Mutating a minibinder against a bacterial cupin protein

A histidine sits in a loop of the target, a bacterial cupin domain-containing protein, beside strands bearing aromatic and aliphatic side chains. Facing this site is a 78-residue helical minibinder. Every structure here is a model, and every gain, loss or tie is calculated, not measured.

Target: MEQLVEVINLWADEEGVSHFRDIKIPLNAHPMGGALSEPLKTSGLWFRQTEENQDLGWHPAPRRQLVVTLSGGVAELTASDGEARLIHPGDIVLVEDTFGQGHKSKAFDGLPRNSIFIALED

Starting binder: NPEAQRSLRALFRIIRRVERRARREGVSVPNATTKAELYRLLELAHELRQSIARGGATPEQRRQAREVREFMRHLIYI

Predicted starting complex, target first:
């Protein structure tokens, strides 16, 4: 049985161009049942609800962060290499393009979203 | 670089307004920042990065740009 969590990773290369990749967080069987990953160190957590028709122009991430979409509409993220991804409720994005051209983000379907933002420690 | 200076002046005007509001209302910076202010901050920060790429920055402008970046790190957006 494969035990992992899939994460969409938005990152910047040495030239400041952002890209998507898919990473898998391995889960280890837990003695008390189920499975869990190695711990991640965090420095803050926010519950956020976006507005309708959000449409942000080019910007780098403010910090390394996980963004977990809980419910609502679909986001579109566009990396500076030209690739775009749709982010649905249940998706997890590790946002690491903290320098360079960054990315764009918008409400693909115009709907608001409920999310958790988690700041990661370096 | 006069383009960078114009953007920095506009950015700090908003930053000071948000910081005053946060202190007055006893809330965090992200909670004190309006939607319009966030959009304008992102737009101006983008223009600043572009202007520096085109014309460079003085040491003072680089210090100010770092201060802007540190402020933006308090805001919540993807």
């Amino acid at each position: 049985m494969e035990q992992l969590v899939e994460v969409i990773n938005l990152w910047a290369d040495e030239e400041g161009v952002s890209h998507f990749r898919d990473i898998k967080i391995p889960l280890n069987a837990h003695p008390m049942g189920g499975a869990l990953s190695e711990p991640l160190k965090t420095s803050g957590l926010w519950f956020r609800q976006t507005e309708e028709n959000q449409d942000l122009g080019w910007h780098p991430a403010p910090r390394r962060q996980l963004v977990v979409t809980l419910s609502g509409g679909v986001a579109e993220l566009t990396a500076s290499d030209g690739e775009a991804r749709l982010i649905h409720p249940g998706d997890i994005v590790l946002v690491e393009d903290t320098f360079g051209q960054g990315h764009k983000s918008k409400a693909f379907d115009g709907l608001p979203r409920n999310s958790i933002f988690i700041a990661l420690e370096d | 670089n006069p383009e960078a200076q114009r953007s920095l002046r506009a950015l700090f005007r908003i930053i000071r307004r948000v910081e005053r509001r946060a202190r007055r209302e006893g809330v965090s910076v992200p909670n004190a920042t309006t939607k319009a202010e966030l959009y304008r901050l992102l737009e101006l920060a983008h223009e600043l990065r572009q202007s520096i790429a085109r014309g460079g920055a003085t040491p003072e402008q680089r210090r100010q740009a770092r201060e802007v970046r540190e402020f933006m790190r308090h805001l919540i957006y993807i």

Each round mutates the parent sequence, meaning the best binder so far.

Do Tyr39Trp and Tyr77Asp improve predicted binding over the parent sequence? No, it declines sharply. Binder Tyr39 normally hydrogen-bonds to target Glu51 and the Asp55 backbone and touches Leu56, while Tyr77 rests on target His59 and Pro62. The variant cannot be placed reliably; losing either tyrosine's fit could be responsible.

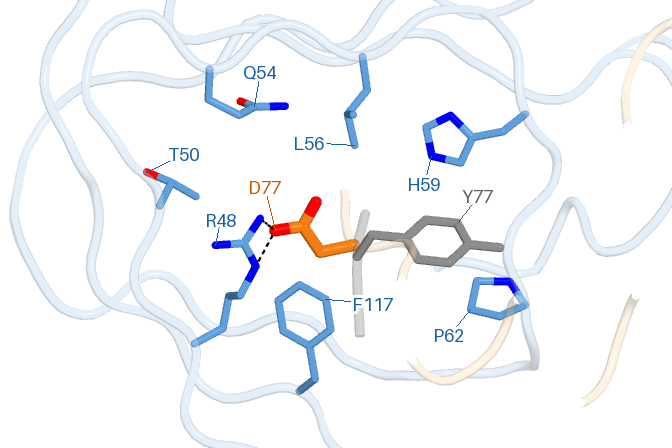
Tyr77Asp near target His59 and Pro62, with the old side chain gray, the new orange and target residues blue. In every panel, a dashed line is a polar contact in that particular model; the discussion ignores those that don't recur across predictions.

Would dropping Phe12Leu with Ile76Pro mean missing a better binder? No, predicted binding declines. Neither residue at position 12 holds a lasting contact. Pro76 keeps isoleucine's contacts with target Trp46 and Arg48 but loses Phe117, which may leave that hydrophobic patch underfilled.

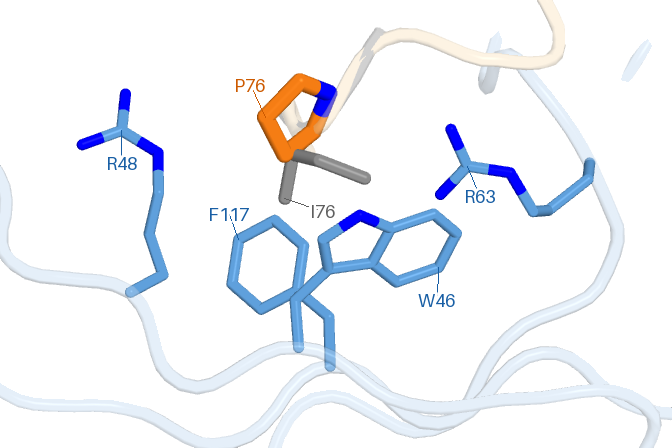
Ile76Pro near target Trp46, Arg48 and Phe117.

Would the Leu75Val, Tyr77Phe variant bind less well? Yes, far less well, by prediction. The parent's backbone hydrogen-bonds to target Arg63 at position 75 and Gln65 at 77. Either new residue could offer the same backbone groups, yet no dependable arrangement emerges.

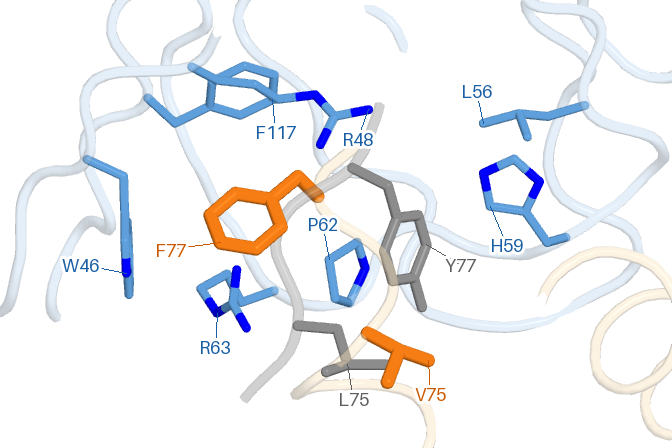
Leu75Val and Tyr77Phe near target His59, Pro62 and Arg63.

Is binding impaired by Leu38Gln and Tyr39Ala? Yes, the model says so. Gln38 grazes target Arg48 and Leu56, where leucine made no steady contact. Ala39 gives up all of tyrosine's interactions, a plausible cause. The binder's tail also shifts: Ile76 trades its backbone bond to target Arg48 for one to Gln65, which Tyr77 loses.

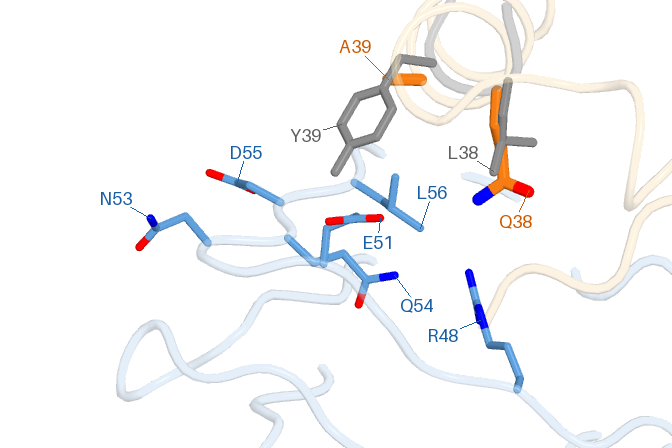
Leu38Gln and Tyr39Ala near target Arg48, Glu51, Asp55 and Leu56.

How do Lys35His and Tyr77Phe rate for predicted binding? Very harmful, most likely. His35 only brushes target Glu51, against which lysine packed. Phe77 leaves target His59 and Pro62 for Trp46, Arg48 and Phe117, the parent's site for Ile76, suggesting a displaced tail.

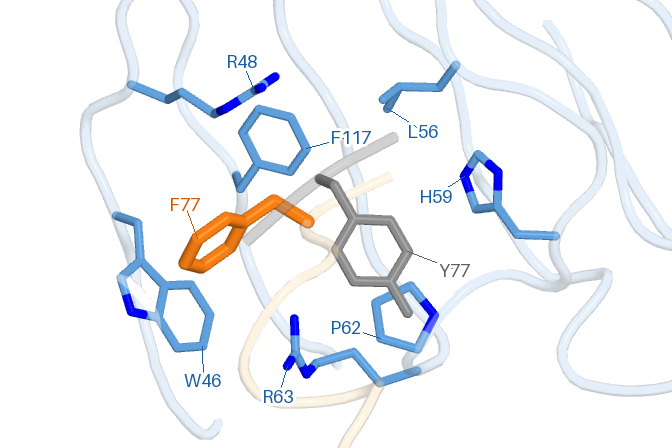
Tyr77Phe among target Trp46, Arg48, His59, Pro62 and Phe117.

Do Lys35Arg and Tyr77Phe improve on the parent sequence? No, predicted binding is on a par. Arg35 keeps the packing on target Glu51, adding a salt bridge to it and a hydrogen bond to the Glu52 backbone. Phe77 retains tyrosine's contacts this time, so the hydroxyl seems dispensable here, although arginine could be masking a cost.

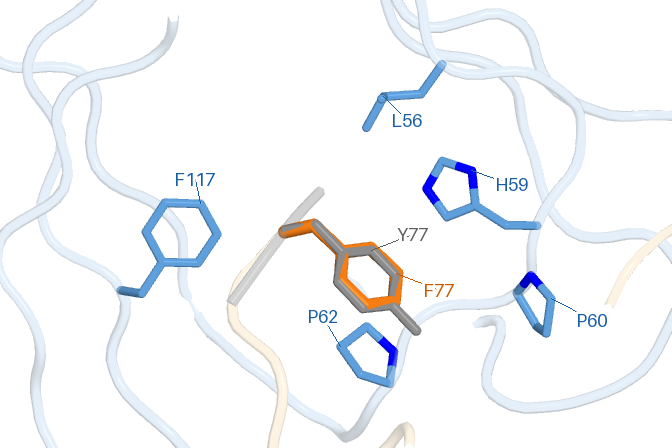
Tyr77Phe beside target His59 and Pro62.

Would discarding Arg73His with Tyr77Trp sacrifice a better binder? No, computed binding falls steeply. The parent's Arg73 backbone bonds to target Arg63, but the variant has no trustworthy placement. Tryptophan may be too bulky against target His59 and Pro62, though its effect is not isolated.

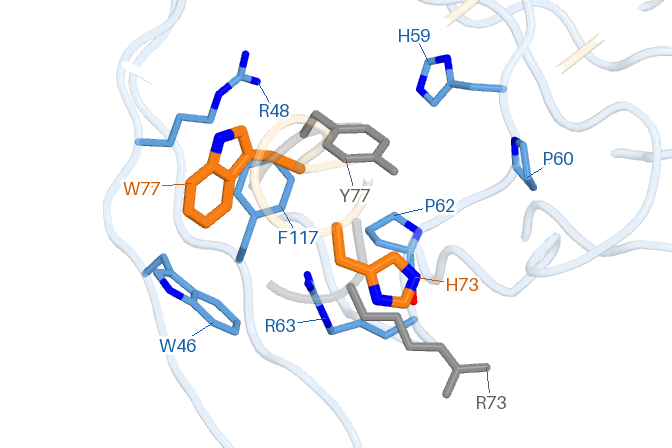
Arg73His and Tyr77Trp near target His59, Pro62 and Arg63.

Would Leu75Ile with Ile76Leu bind less well? Yes, much less well, the prediction says. The model cannot settle this variant beside target Arg63, Trp46 and Phe117, which the original pair contacts. Swapping isomers preserves hydrophobicity but moves the branch points, hinting that shape matters in this tail.

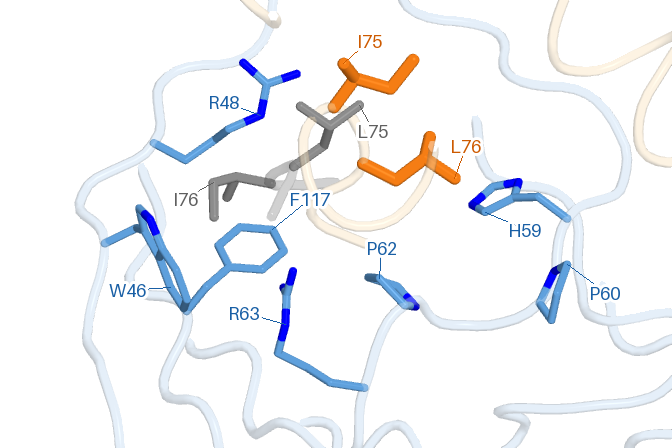
Leu75Ile and Ile76Leu near target Trp46, Arg48, Arg63 and Phe117.

Is binding impaired by Tyr39Phe and Leu42Met? Yes, severely in the model, leaving the binder's position uncertain. Phenylalanine lacks the hydroxyl for tyrosine's hydrogen bonding near target Glu51, and methionine replaces a branched leucine lying on target Leu56 and His59. Either could contribute.

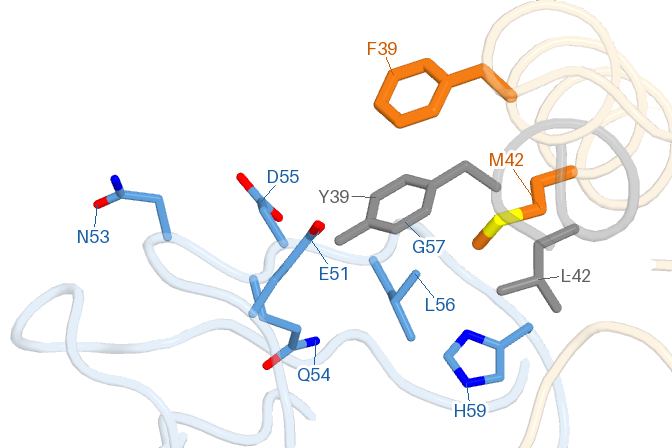
Tyr39Phe and Leu42Met near target Glu51, Asp55, Leu56 and His59.

How do Leu38Ile and Leu75Gln rate? Most likely very harmful to predicted binding, with no credible complex emerging. The parent's Leu38 has no persistent target contact, and Leu75 bonds to target Arg63 through its backbone alone, so the contacts do not explain the loss.

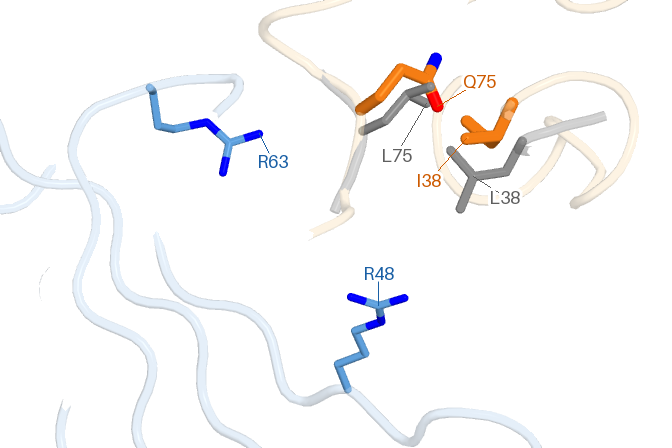
Leu38Ile and Leu75Gln near target Arg48 and Arg63.

Do Lys35Phe and Arg49His improve binding? No, it is predicted to decline greatly. Phe35 still lies against target Glu51 but lacks lysine's complementary charge. The shorter His49 loses arginine's contact with target Pro60, and binder Tyr39 loses its bond to the target's Asp55 backbone.

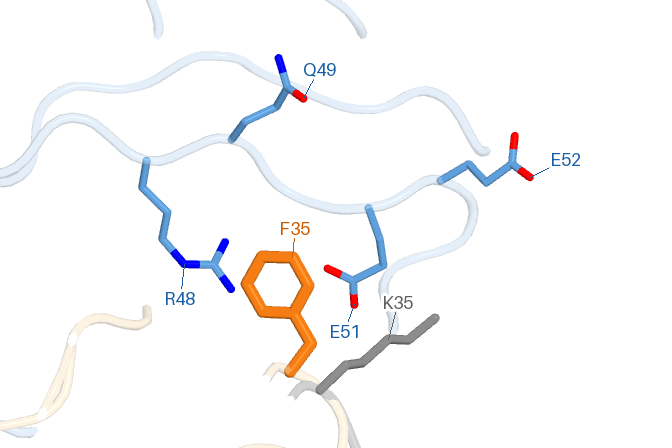
Lys35Phe near target Arg48 and Glu51.

Would dropping His74Gln with Ile76Val mean missing a better binder? Yes, keep them; predicted binding improves, and both enter the parent sequence. Gln74, like histidine, just skims target Arg63. Val76 preserves the packing on target Trp46, Arg48 and Phe117 and the backbone bond to Arg48. A smaller beta-branched residue may fit more comfortably, but the unchanged contacts cannot assign the credit.

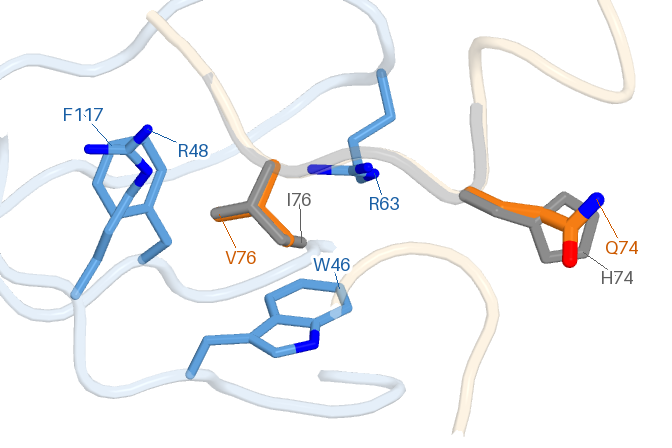
His74Gln and Ile76Val near target Trp46, Arg48, Arg63 and Phe117.

Would Leu38Phe with Leu75Phe bind less well than this new parent? No, it is expected to bind better, and both mutations carry forward. The light touch at position 38 moves from target Arg48 to Leu56, and Phe75 keeps the backbone bond to Arg63. Binder Tyr39 now packs against target Asp55, and binder Arg73 bonds to the target's Pro62 backbone, so the rings may help indirectly by seating their neighbors.

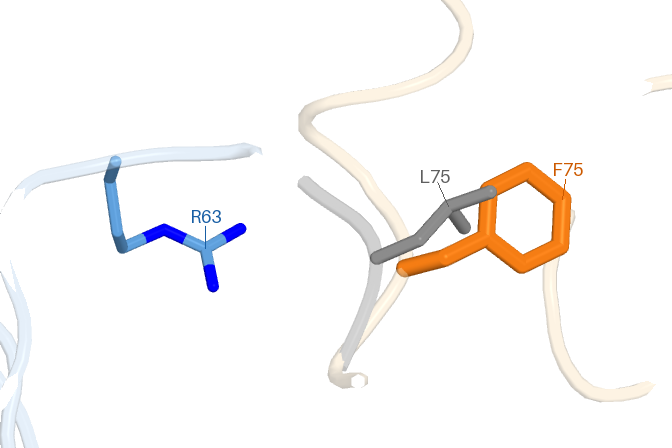
Leu75Phe beside target Arg63.

Is binding impaired by Leu42Met and Gln74Glu? Yes, by prediction. Met42 still meets target Leu56 and His59, and Glu74 remains at the fringe of Arg63 without a salt bridge. Binder Tyr77 gains target Leu56, while Tyr39 loses its packing on Asp55. Both methionine variants fare worse, suggesting leucine fits better, though neither tests it alone.

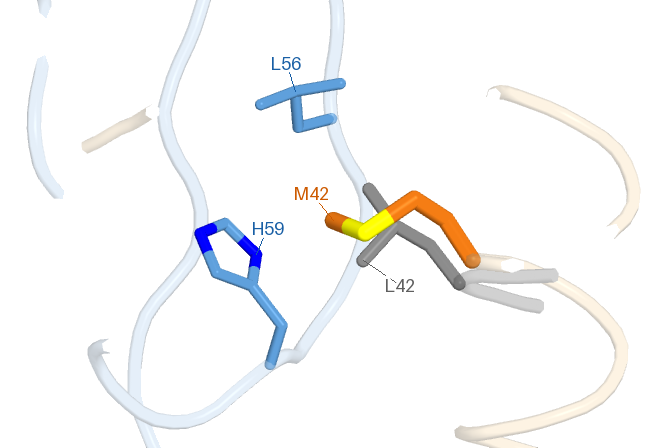
Leu42Met against target Leu56 and His59.

How do Arg69Lys and Phe75Tyr rate for predicted binding? Neutral, most likely, so the parent stays. Lys69 gains a hydrogen bond to the target's Thr98 backbone, where arginine had no stable partner. Tyr75 keeps the backbone bond to target Arg63, and its hydroxyl finds no target partner, perhaps explaining the tolerance.

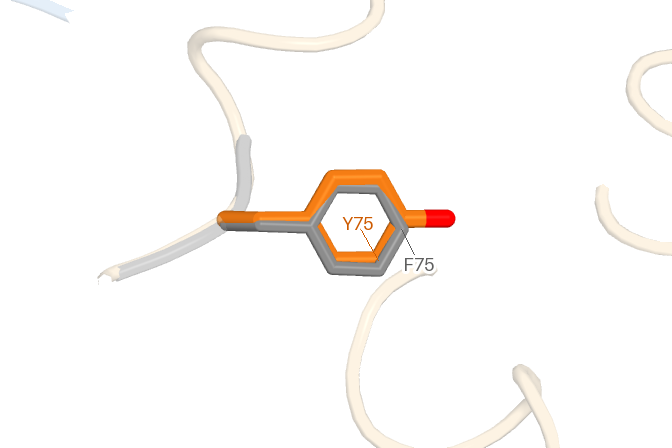
Phe75Tyr, with no target residue near enough to draw.

Do Arg49Glu and Tyr77Lys improve binding? No, the computed decline is large, and the variant's placement is unreliable. In this parent, Arg49 bonds to the target's Trp58 backbone and lies on Pro60. Glutamate cannot donate that hydrogen bond, and lysine offers no ring to target His59 and Pro62.

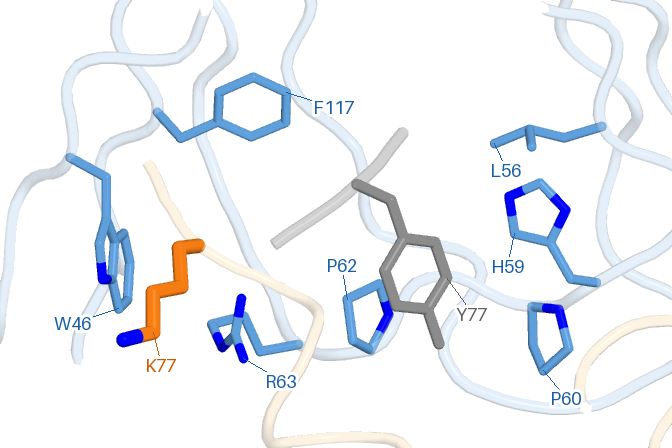
Tyr77Lys, overlaid on the earlier design's pose, near target His59 and Pro62.

Would setting aside His46Tyr with Arg49Asn forfeit a better binder? No, predicted binding drops substantially. Tyr46 rests on target Trp58 as histidine did. Asn49 loses target Trp58 and Pro60 and merely grazes Gly100, suggesting that arginine's reach matters.

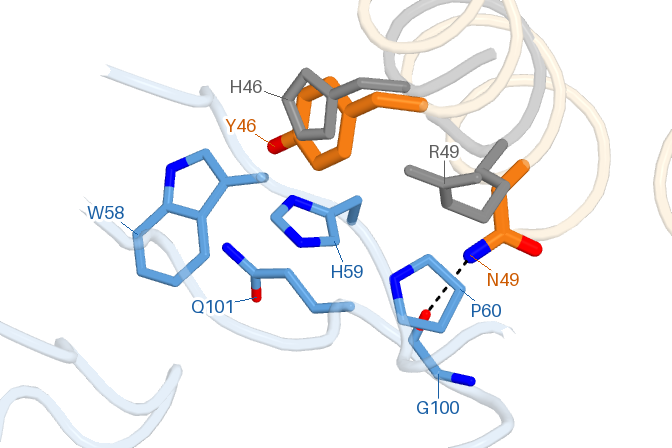
His46Tyr and Arg49Asn near target Trp58, Pro60 and Gly100.

The best design overall carries Leu38Phe, His74Gln, Leu75Phe and Ile76Val. It is predicted to bind far better than the starting binder, with a confidently modelled interface.

Final binder: NPEAQRSLRALFRIIRRVERRARREGVSVPNATTKAEFYRLLELAHELRQSIARGGATPEQRRQAREVREFMRQFVYI

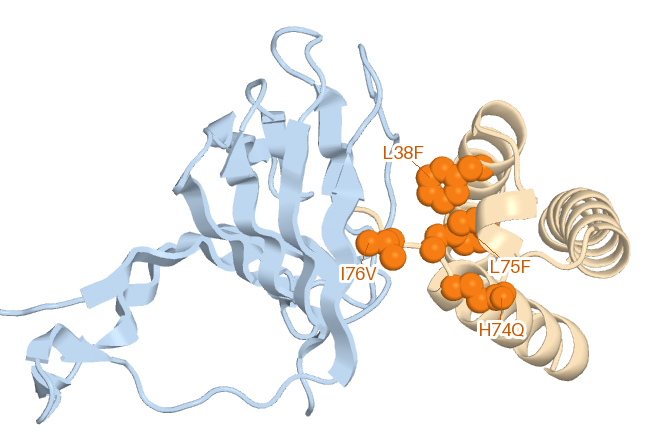
The final complex, with the target pale blue, the binder pale orange and mutated side chains as orange spheres.

What does this target want from a binder? The predictions favor a tail whose backbone, at positions 73 and 75 to 78, hydrogen-bonds to target Arg63, Arg48, Gln65, His59 and Ser105. They favor an aromatic residue at 75, a compact beta-branched one at 76 against target Trp46 and Phe117, and tyrosine, or sometimes phenylalanine, at 77 against His59 and Pro62. Binder Ile78, never varied, nestles among target Val67, Leu77, Val93, Val95 and Phe117.

Along the binder's second helix, they favor a positive charge at 35 near target Glu51, a hydrogen-bonding tyrosine at 39, leucine at 42, a ring at 46 against target Trp58 and a long arginine at 49. Phe38 and Gln74 accompany the gains with little direct contact. They disfavor replacing Tyr39 or Arg49, charge or extra bulk at 77, proline or leucine at 76, and valine, isoleucine or glutamine at 75. Because every mutation comes paired with another, each preference remains an inference.